Q: The target is a translin family protein from environmental samples, possibly a single domain, with this sequence: MGLLDCIGELKRFVLDNIRNDQLKKADRIFNVMENLYQALYPFAMYDKIVKETRRKLDVNRILVEETRAVITEEIRRNHFVKALTKK
The starting design is a 92-residue minibinder: SDKEEEEIAEVIALFDDPLSKGADVIRALREKKDFEKSLKEALKAIEDFEEKVDKYNSEPVKEIRDQLIKILNRLLRQLIDIALEDDDDDDN

Co-folded model of the target and the binder:
Amino acid sequence: MGLLDCIGELKRFVLDNIRNDQLKKADRIFNVMENLYQALYPFAMYDKIVKETRRKLDVNRILVEETRAVITEEIRRNHFVKALTKK
Amino acid sequence: SDKEEEEIAEVIALFDDPLSKGADVIRALREKKDFEKSLKEALKAIEDFEEKVDKYNSEPVKEIRDQLIKILNRLLRQLIDIALEDDDDDDN
């Protein structure tokens, strides 16, 4: 399904930017990822009409939460580094 | 009704093509290659989706159609904004 492709590419994009020390950009990309997932989540109610809709959305939720964990950790590390170097 | 459910299923099934093109746009940004081409293809896919679903006019189906189109347009606007940020790069 195209949503899984979108969320997968967005996850890769976030991680690429974390690897390249582009945390601000990575966070903006994550917001796109989360926005897309949240906008499509209400369509889970159509699972009985379009098979596997809920399962596919659940896979995408997992990807979003994994990415949230990674970016949250990087934000905390960046904040800590800034505190150490501010002086 | 059974007819509305069939129409909802059709609209959701048709939405997969523009989402796949959206994934291509994301990949183009990530790979720094073919963004304008992939964006044109995604915009075309949205137009094709709109034309294919224009015949469905019951209120529940119209609501779904309108939500899906809004989602696609927002996704592409956000991707364009990210592409433009690369050109603007904060000097810090």
Where do they meet?

A: Along a mostly helical face of the target. The binder's first helix runs from target Tyr46 and Ile49, past Gly2 and Cys6, to Glu9 and Phe13. Its third helix follows target Phe43, Leu40, Leu36 and Val32 toward Arg28 and Lys25. All structures and binding changes here are computed predictions, not laboratory measurements.

Q: The first trial makes the binder substitutions I8L, E41R, Q67M and N73K. What is the verdict?

A: Neutral; predicted binding is flat. Binder Leu8 rests on target Tyr46 as isoleucine does, and Met67 sits more closely against target Phe43, while binder positions 41 and 73 make no lasting contact. The starting design remains the running best.

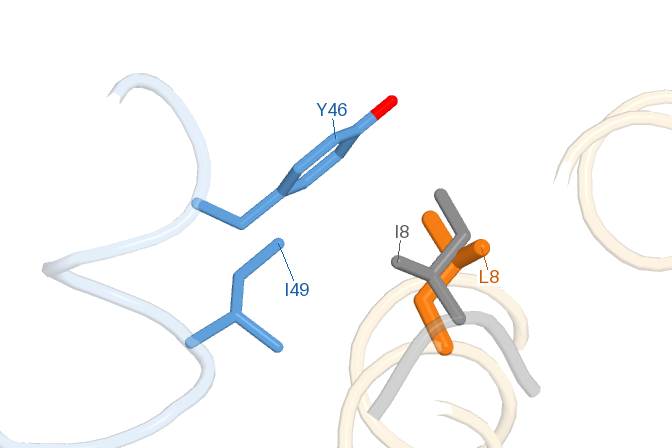
I8L beside target Tyr46 and Ile49, with the old side chain gray, the new one orange and target residues blue. Only one of the repeated predictions is pictured each time, with dashes for its possible hydrogen bonds; the text follows the consensus of the predictions, so the two can differ.

Q: Would E5Y, D16M, A23I and D86K together bind less well than the running best?

A: No, about as well in the model, so they are not kept. Binder Ile23 reaches target Glu9, and Tyr5 still meets target Ile49. However, Met16 gives up a hydrogen bond to the target's Gly2 backbone, and Lys86 loses the salt bridge to target Lys25. Gains and losses may cancel.

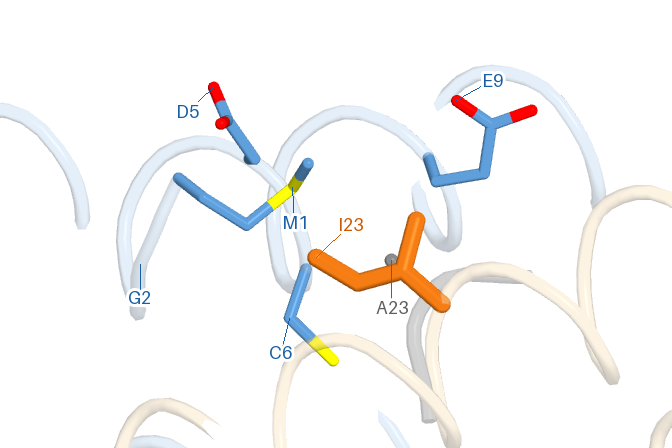
A23I near target Asp5, Cys6 and Glu9.

Q: Is the L75H variant a stronger or weaker binder?

A: Stronger, by prediction, and it becomes the running best. In the binder's third helix, histidine lies against target Leu36 just as leucine does. Its flat, polar ring may fit this spot better, but the contacts do not reveal why.

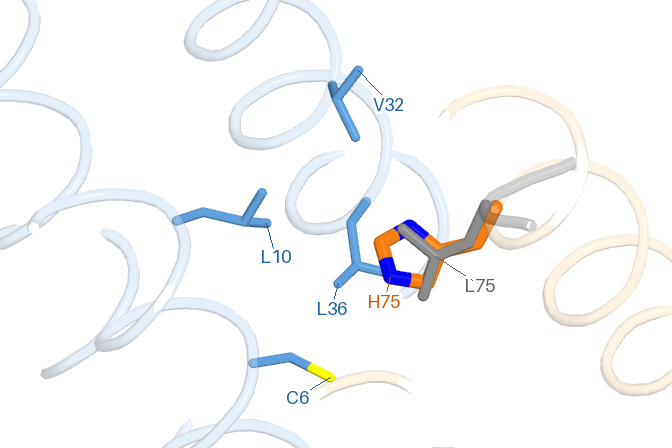
L75H among target Cys6, Leu10, Val32 and Leu36.

Q: Should I8L, I12L, A23L and E85K bind worse than the running best?

A: No, about the same is expected, and the running best stands. Binder Leu23 adds contact with target Glu9, while Leu12 keeps target Val50 but loses Tyr46. Lys85 still touches target Arg28 but cannot form a salt bridge with another positive group, so that bridge appears dispensable in this combination.

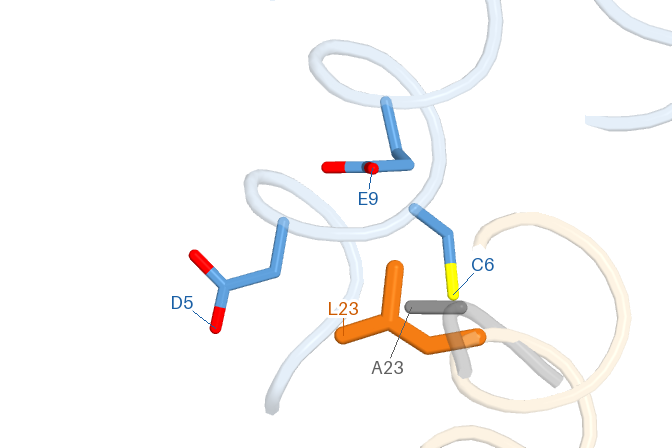
A23L beside target Asp5, Cys6 and Glu9.

Q: Does S20I improve binding, or is it a liability?

A: Neither; it is predicted to be neutral and is set aside. Both side chains only graze target Gly2 and Asp5, so the extra hydrophobic bulk probably has little to bury against.

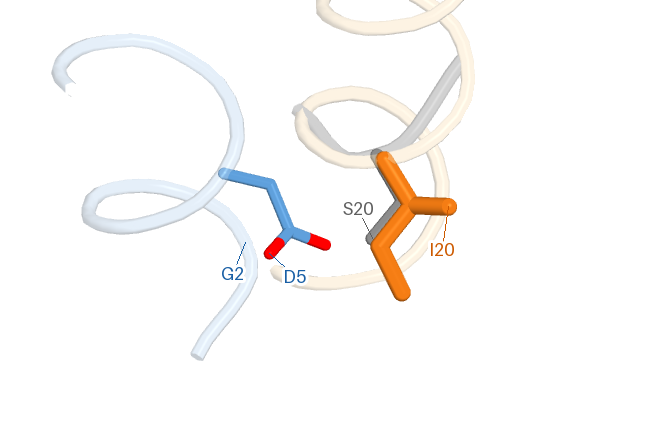
S20I near target Gly2 and Asp5.

Q: What is the verdict on A23L, I26A, L29V and H75F?

A: Very unfavourable; predicted binding falls sharply, and they are dropped. Binder Ile26 covers target Cys6, Glu9 and Leu10, whereas alanine only brushes Leu10. Val29 retains target Phe13, and Phe75 adds target Val32. A gap at position 26 is a plausible cause, though the combination cannot prove it.

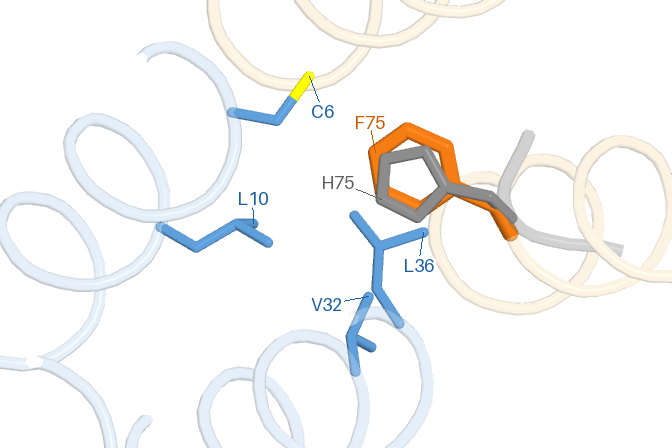
H75F among target Cys6, Leu10, Val32 and Leu36.

Q: Would F15Y, L19H, I64V and D90H bind less well?

A: No, the model has them binding better, and all four join the running best. Binder His19 keeps leucine's contacts with target Gly2, Leu3 and Cys6 and adds a hydrogen bond to the Gly2 backbone. Tyr15 stays on target Leu40 and Val64 on target Tyr46, while His90, in a loop, loses contact with target Lys24. The new bond may help, but this trial cannot apportion credit.

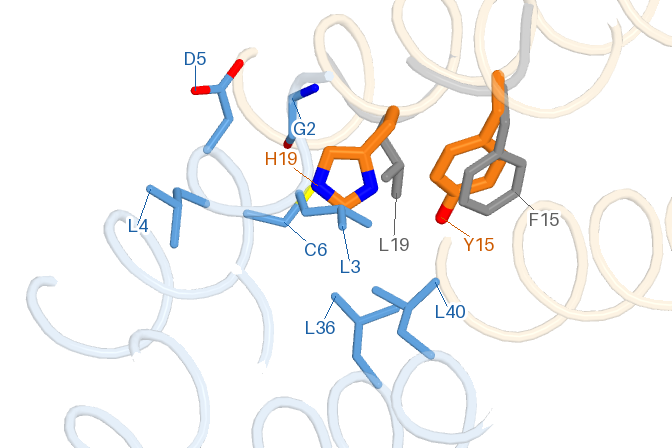
L19H and F15Y near target Gly2, Leu3, Cys6 and Leu40.

Q: With Y15M, I26D, R30Q and E85D, is the binder stronger or weaker?

A: Far weaker in the prediction, so these are discarded. No reliable binding arrangement emerges, leaving only the old contacts to reason from. Asp26 would put a negative charge beside target Glu9 and the hydrophobic Leu10 and Phe13. Gln30 would forfeit salt bridges to target Glu9 and Asp16. Either could hurt, as could losing the binder's ring at 15 or shortening its acid at 85.

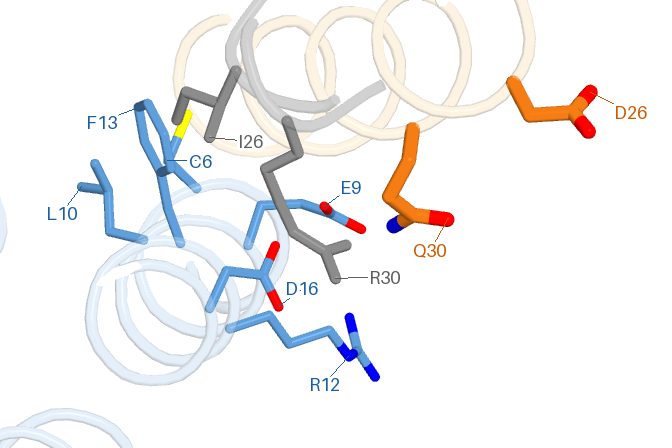
R30Q and I26D, laid onto the earlier design's pose, near target Glu9, Leu10, Phe13 and Asp16.

Q: Should A9G, L68I, Q78N and E85I bind worse than the running best?

A: Yes, far worse by prediction, and none is kept. Binder Ile68 and Asn78 still meet target Phe43 and Val32, respectively. Ile85 loses the salt bridge to target Arg28, but so does the earlier, neutral variant with Lys85. Glycine at binder position 9 may loosen the first helix; the contacts alone do not explain so large a fall.

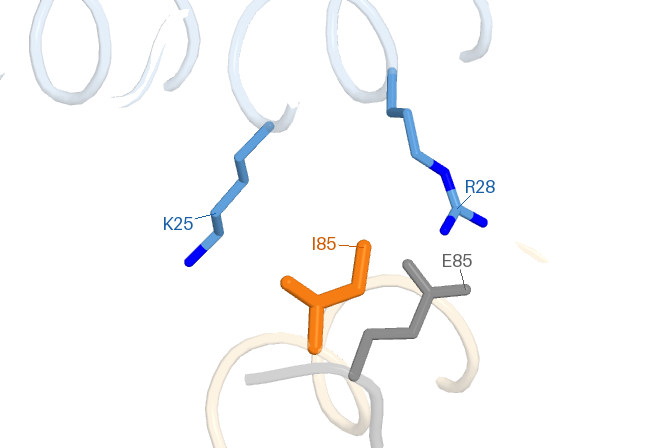
E85I beside target Lys25 and Arg28.

Q: Do I12V, H19I, A23M and I71F improve binding, or are they a liability?

A: They are a severe predicted liability and are dropped. The model cannot place this binder with confidence. Isoleucine lacks binder His19's hydrogen-bonding side chain, and Phe71 might crowd the spot where Ile71 meets target Ala39, Leu40 and Phe43. The smaller Val12 and longer Met23 could also contribute.

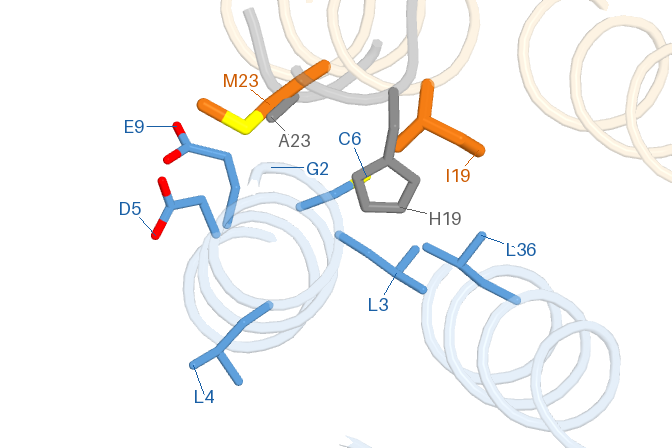
H19I and A23M near target Gly2, Leu3, Asp5, Cys6 and Glu9.

Q: What is the verdict on Y15R alone?

A: Strongly unfavourable; predicted binding drops steeply, with no dependable placement, so tyrosine stays. Binder Tyr15 lies against target Leu40, as phenylalanine does in the starting design. That hydrophobic neighbour probably suits an aromatic ring much better than a flexible, charged side chain.

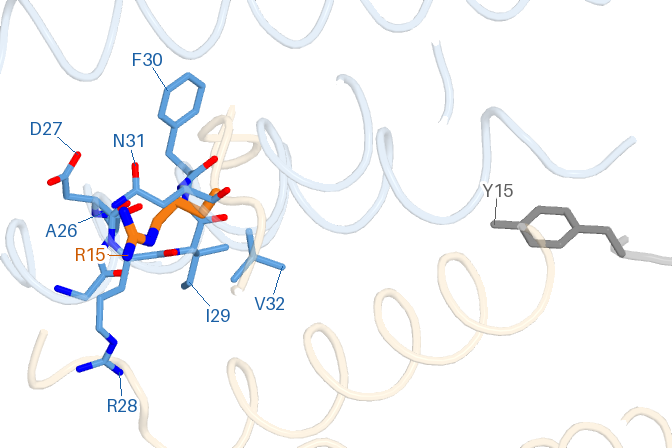
Y15R, laid onto the earlier design's pose, with target residues Lys25 through Val32.

Q: Would H19L bind less well than the running best?

A: Yes, less well in the model, so histidine stays. Binder Leu19 touches target Gly2, Leu3 and Leu40, but loses Cys6 and the backbone hydrogen bond. Other contacts shift toward target Phe43 and away from Ile49 and Val50. This single reversal supports a role for His19 in the earlier gain, perhaps by anchoring the helix.

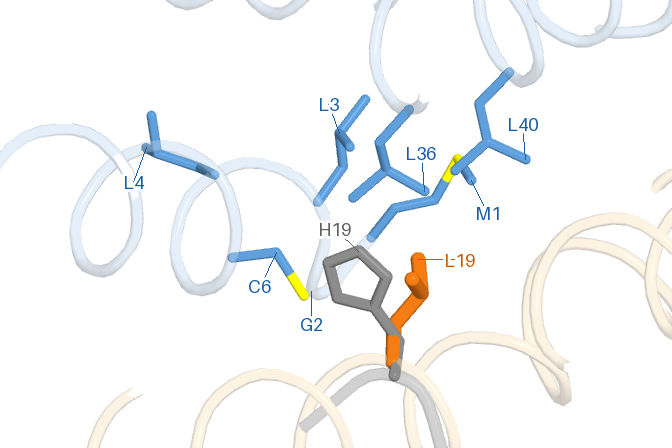
H19L among target Gly2, Leu3, Cys6 and Leu40.

Q: Do S20E, A23L, L79D and E85K make a stronger or weaker binder?

A: A much weaker one is predicted, with no trustworthy docked position, and it is discarded. A23L and E85K both appear in an earlier neutral variant, so suspicion falls on the new acids. Binder Glu20 could repel target Asp5, and Asp79 would bring charge near the hydrophobic target Leu10 and Val32.

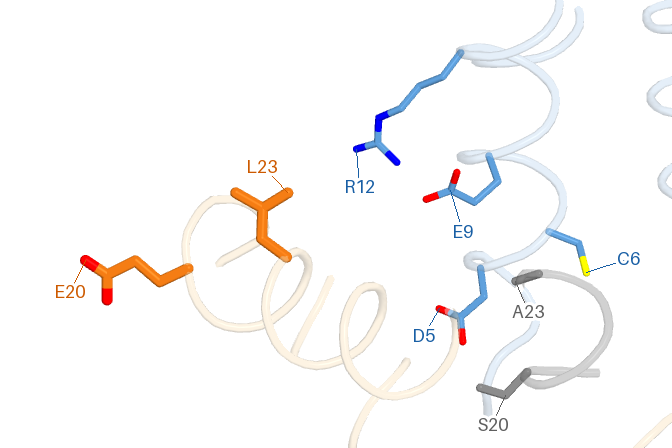
A23L and S20E, laid onto the earlier design's pose, near target Asp5, Cys6, Glu9 and Arg12.

Q: Should E5N, Y15L, H19L and I26V bind worse?

A: Yes, the model expects far worse, and the running best stands. Binder Asn5 loses target Ile49, Leu15 scarcely reaches target Leu40, Leu19 lacks the hydrogen bond, and Val26 loses target Cys6. H19L alone gives a smaller predicted decline, so the others probably add to it.

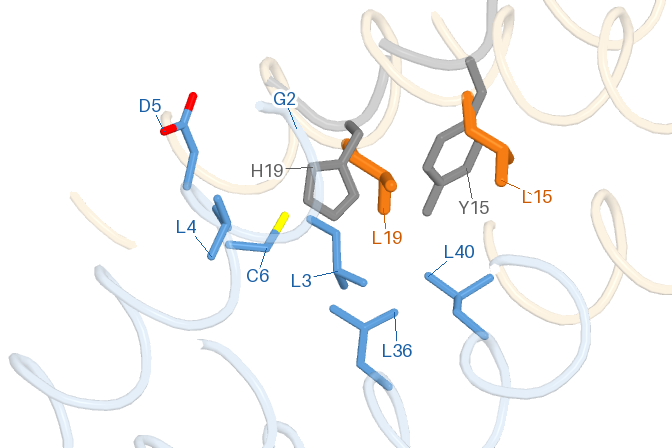
H19L and Y15L near target Gly2, Leu3, Leu36 and Leu40.

Q: Does I26V by itself improve binding, or is it a liability?

A: Neither; predicted binding is level, and Ile26 stays. Valine loses target Cys6 but retains Glu9, Leu10 and Phe13, apparently enough coverage. That makes it a less likely culprit in the previous trial.

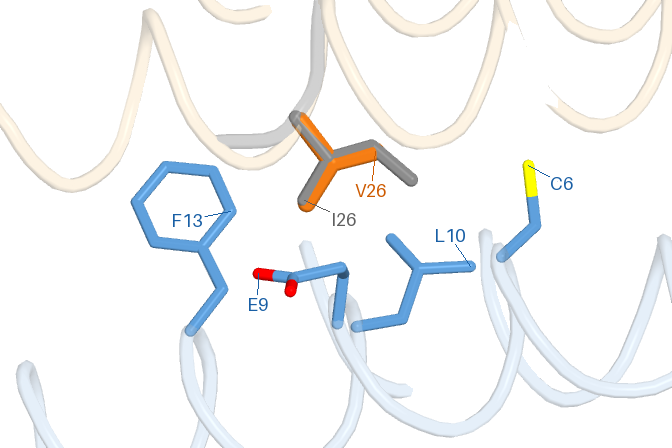
I26V among target Cys6, Glu9, Leu10 and Phe13.

Q: What is the verdict on R30K?

A: Neutral; modelled binding is flat, and Arg30 stays. Binder Lys30 keeps the salt bridge to target Glu9 and the contact with Phe13. It loses the bridge to target Asp16 but no longer sits close to the positive target Arg12, which may compensate.

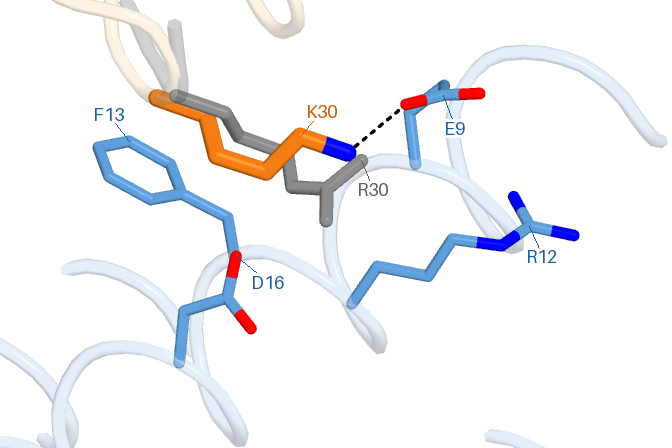
R30K near target Glu9, Arg12, Phe13 and Asp16.

Q: Would I12L, A23L, H75Y and D86E bind less well?

A: Yes, less well by prediction, so they are not kept. Binder Glu86 preserves the salt bridge to target Lys25, Leu23 adds target Glu9 and Tyr75 adds target Cys6. However, Leu12 loses target Tyr46, and binder Tyr15 comes off target Leu40. With I12L and A23L tolerated together earlier, the larger ring at 75 is a suspect, though it is not tested alone.

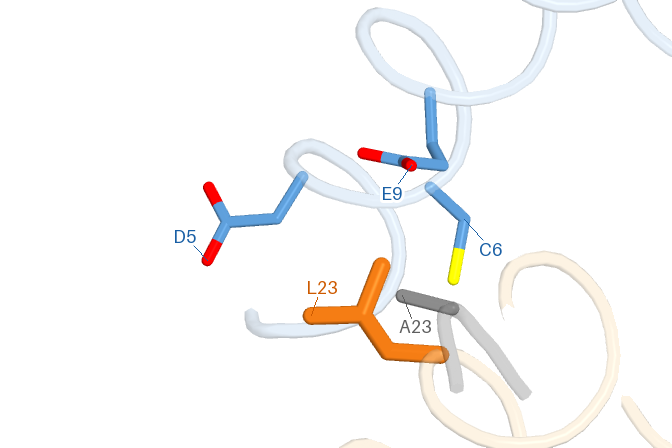
A23L beside target Asp5, Cys6 and Glu9.

Q: Which design is best overall?

A: The one carrying F15Y, L19H, I64V, L75H and D90H. It is predicted to bind far better than the start, with a confidently modelled interface: SDKEEEEIAEVIALYDDPHSKGADVIRALREKKDFEKSLKEALKAIEDFEEKVDKYNSEPVKEVRDQLIKILNRHLRQLIDIALEDDDDHDN

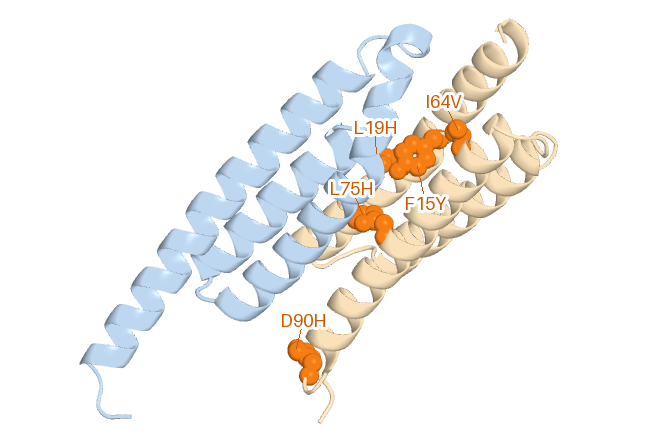
The whole final complex, target pale blue and binder pale orange, with side chains that differ from the start as orange spheres.

Q: What does this target want from a binder?

A: The predictions favour a hydrophobic strip across two helices, with histidine at two positions. Binder His19 hydrogen-bonds to the target's Gly2 backbone, and His75 lies against target Leu36; each outperforms leucine in a single substitution. They also favour an aromatic ring at binder position 15 against target Leu40, and isoleucine or valine at 26 over target Leu10 and Phe13.

Binder Ile12, Val64, Leu68 and Ile71 cover the target's patch around Phe43 and Tyr46, though none is tested alone. Arginine or lysine at binder position 30 pairs with target Glu9, while the salt bridges from binder positions 85 and 86 seem less essential.

The clearest thing to avoid is arginine at binder position 15. With less certainty, because they come in combinations, the predictions also disfavour alanine or aspartate at 26, larger rings at 71 or 75, new acids at 20 or 79, and glycine within the first helix.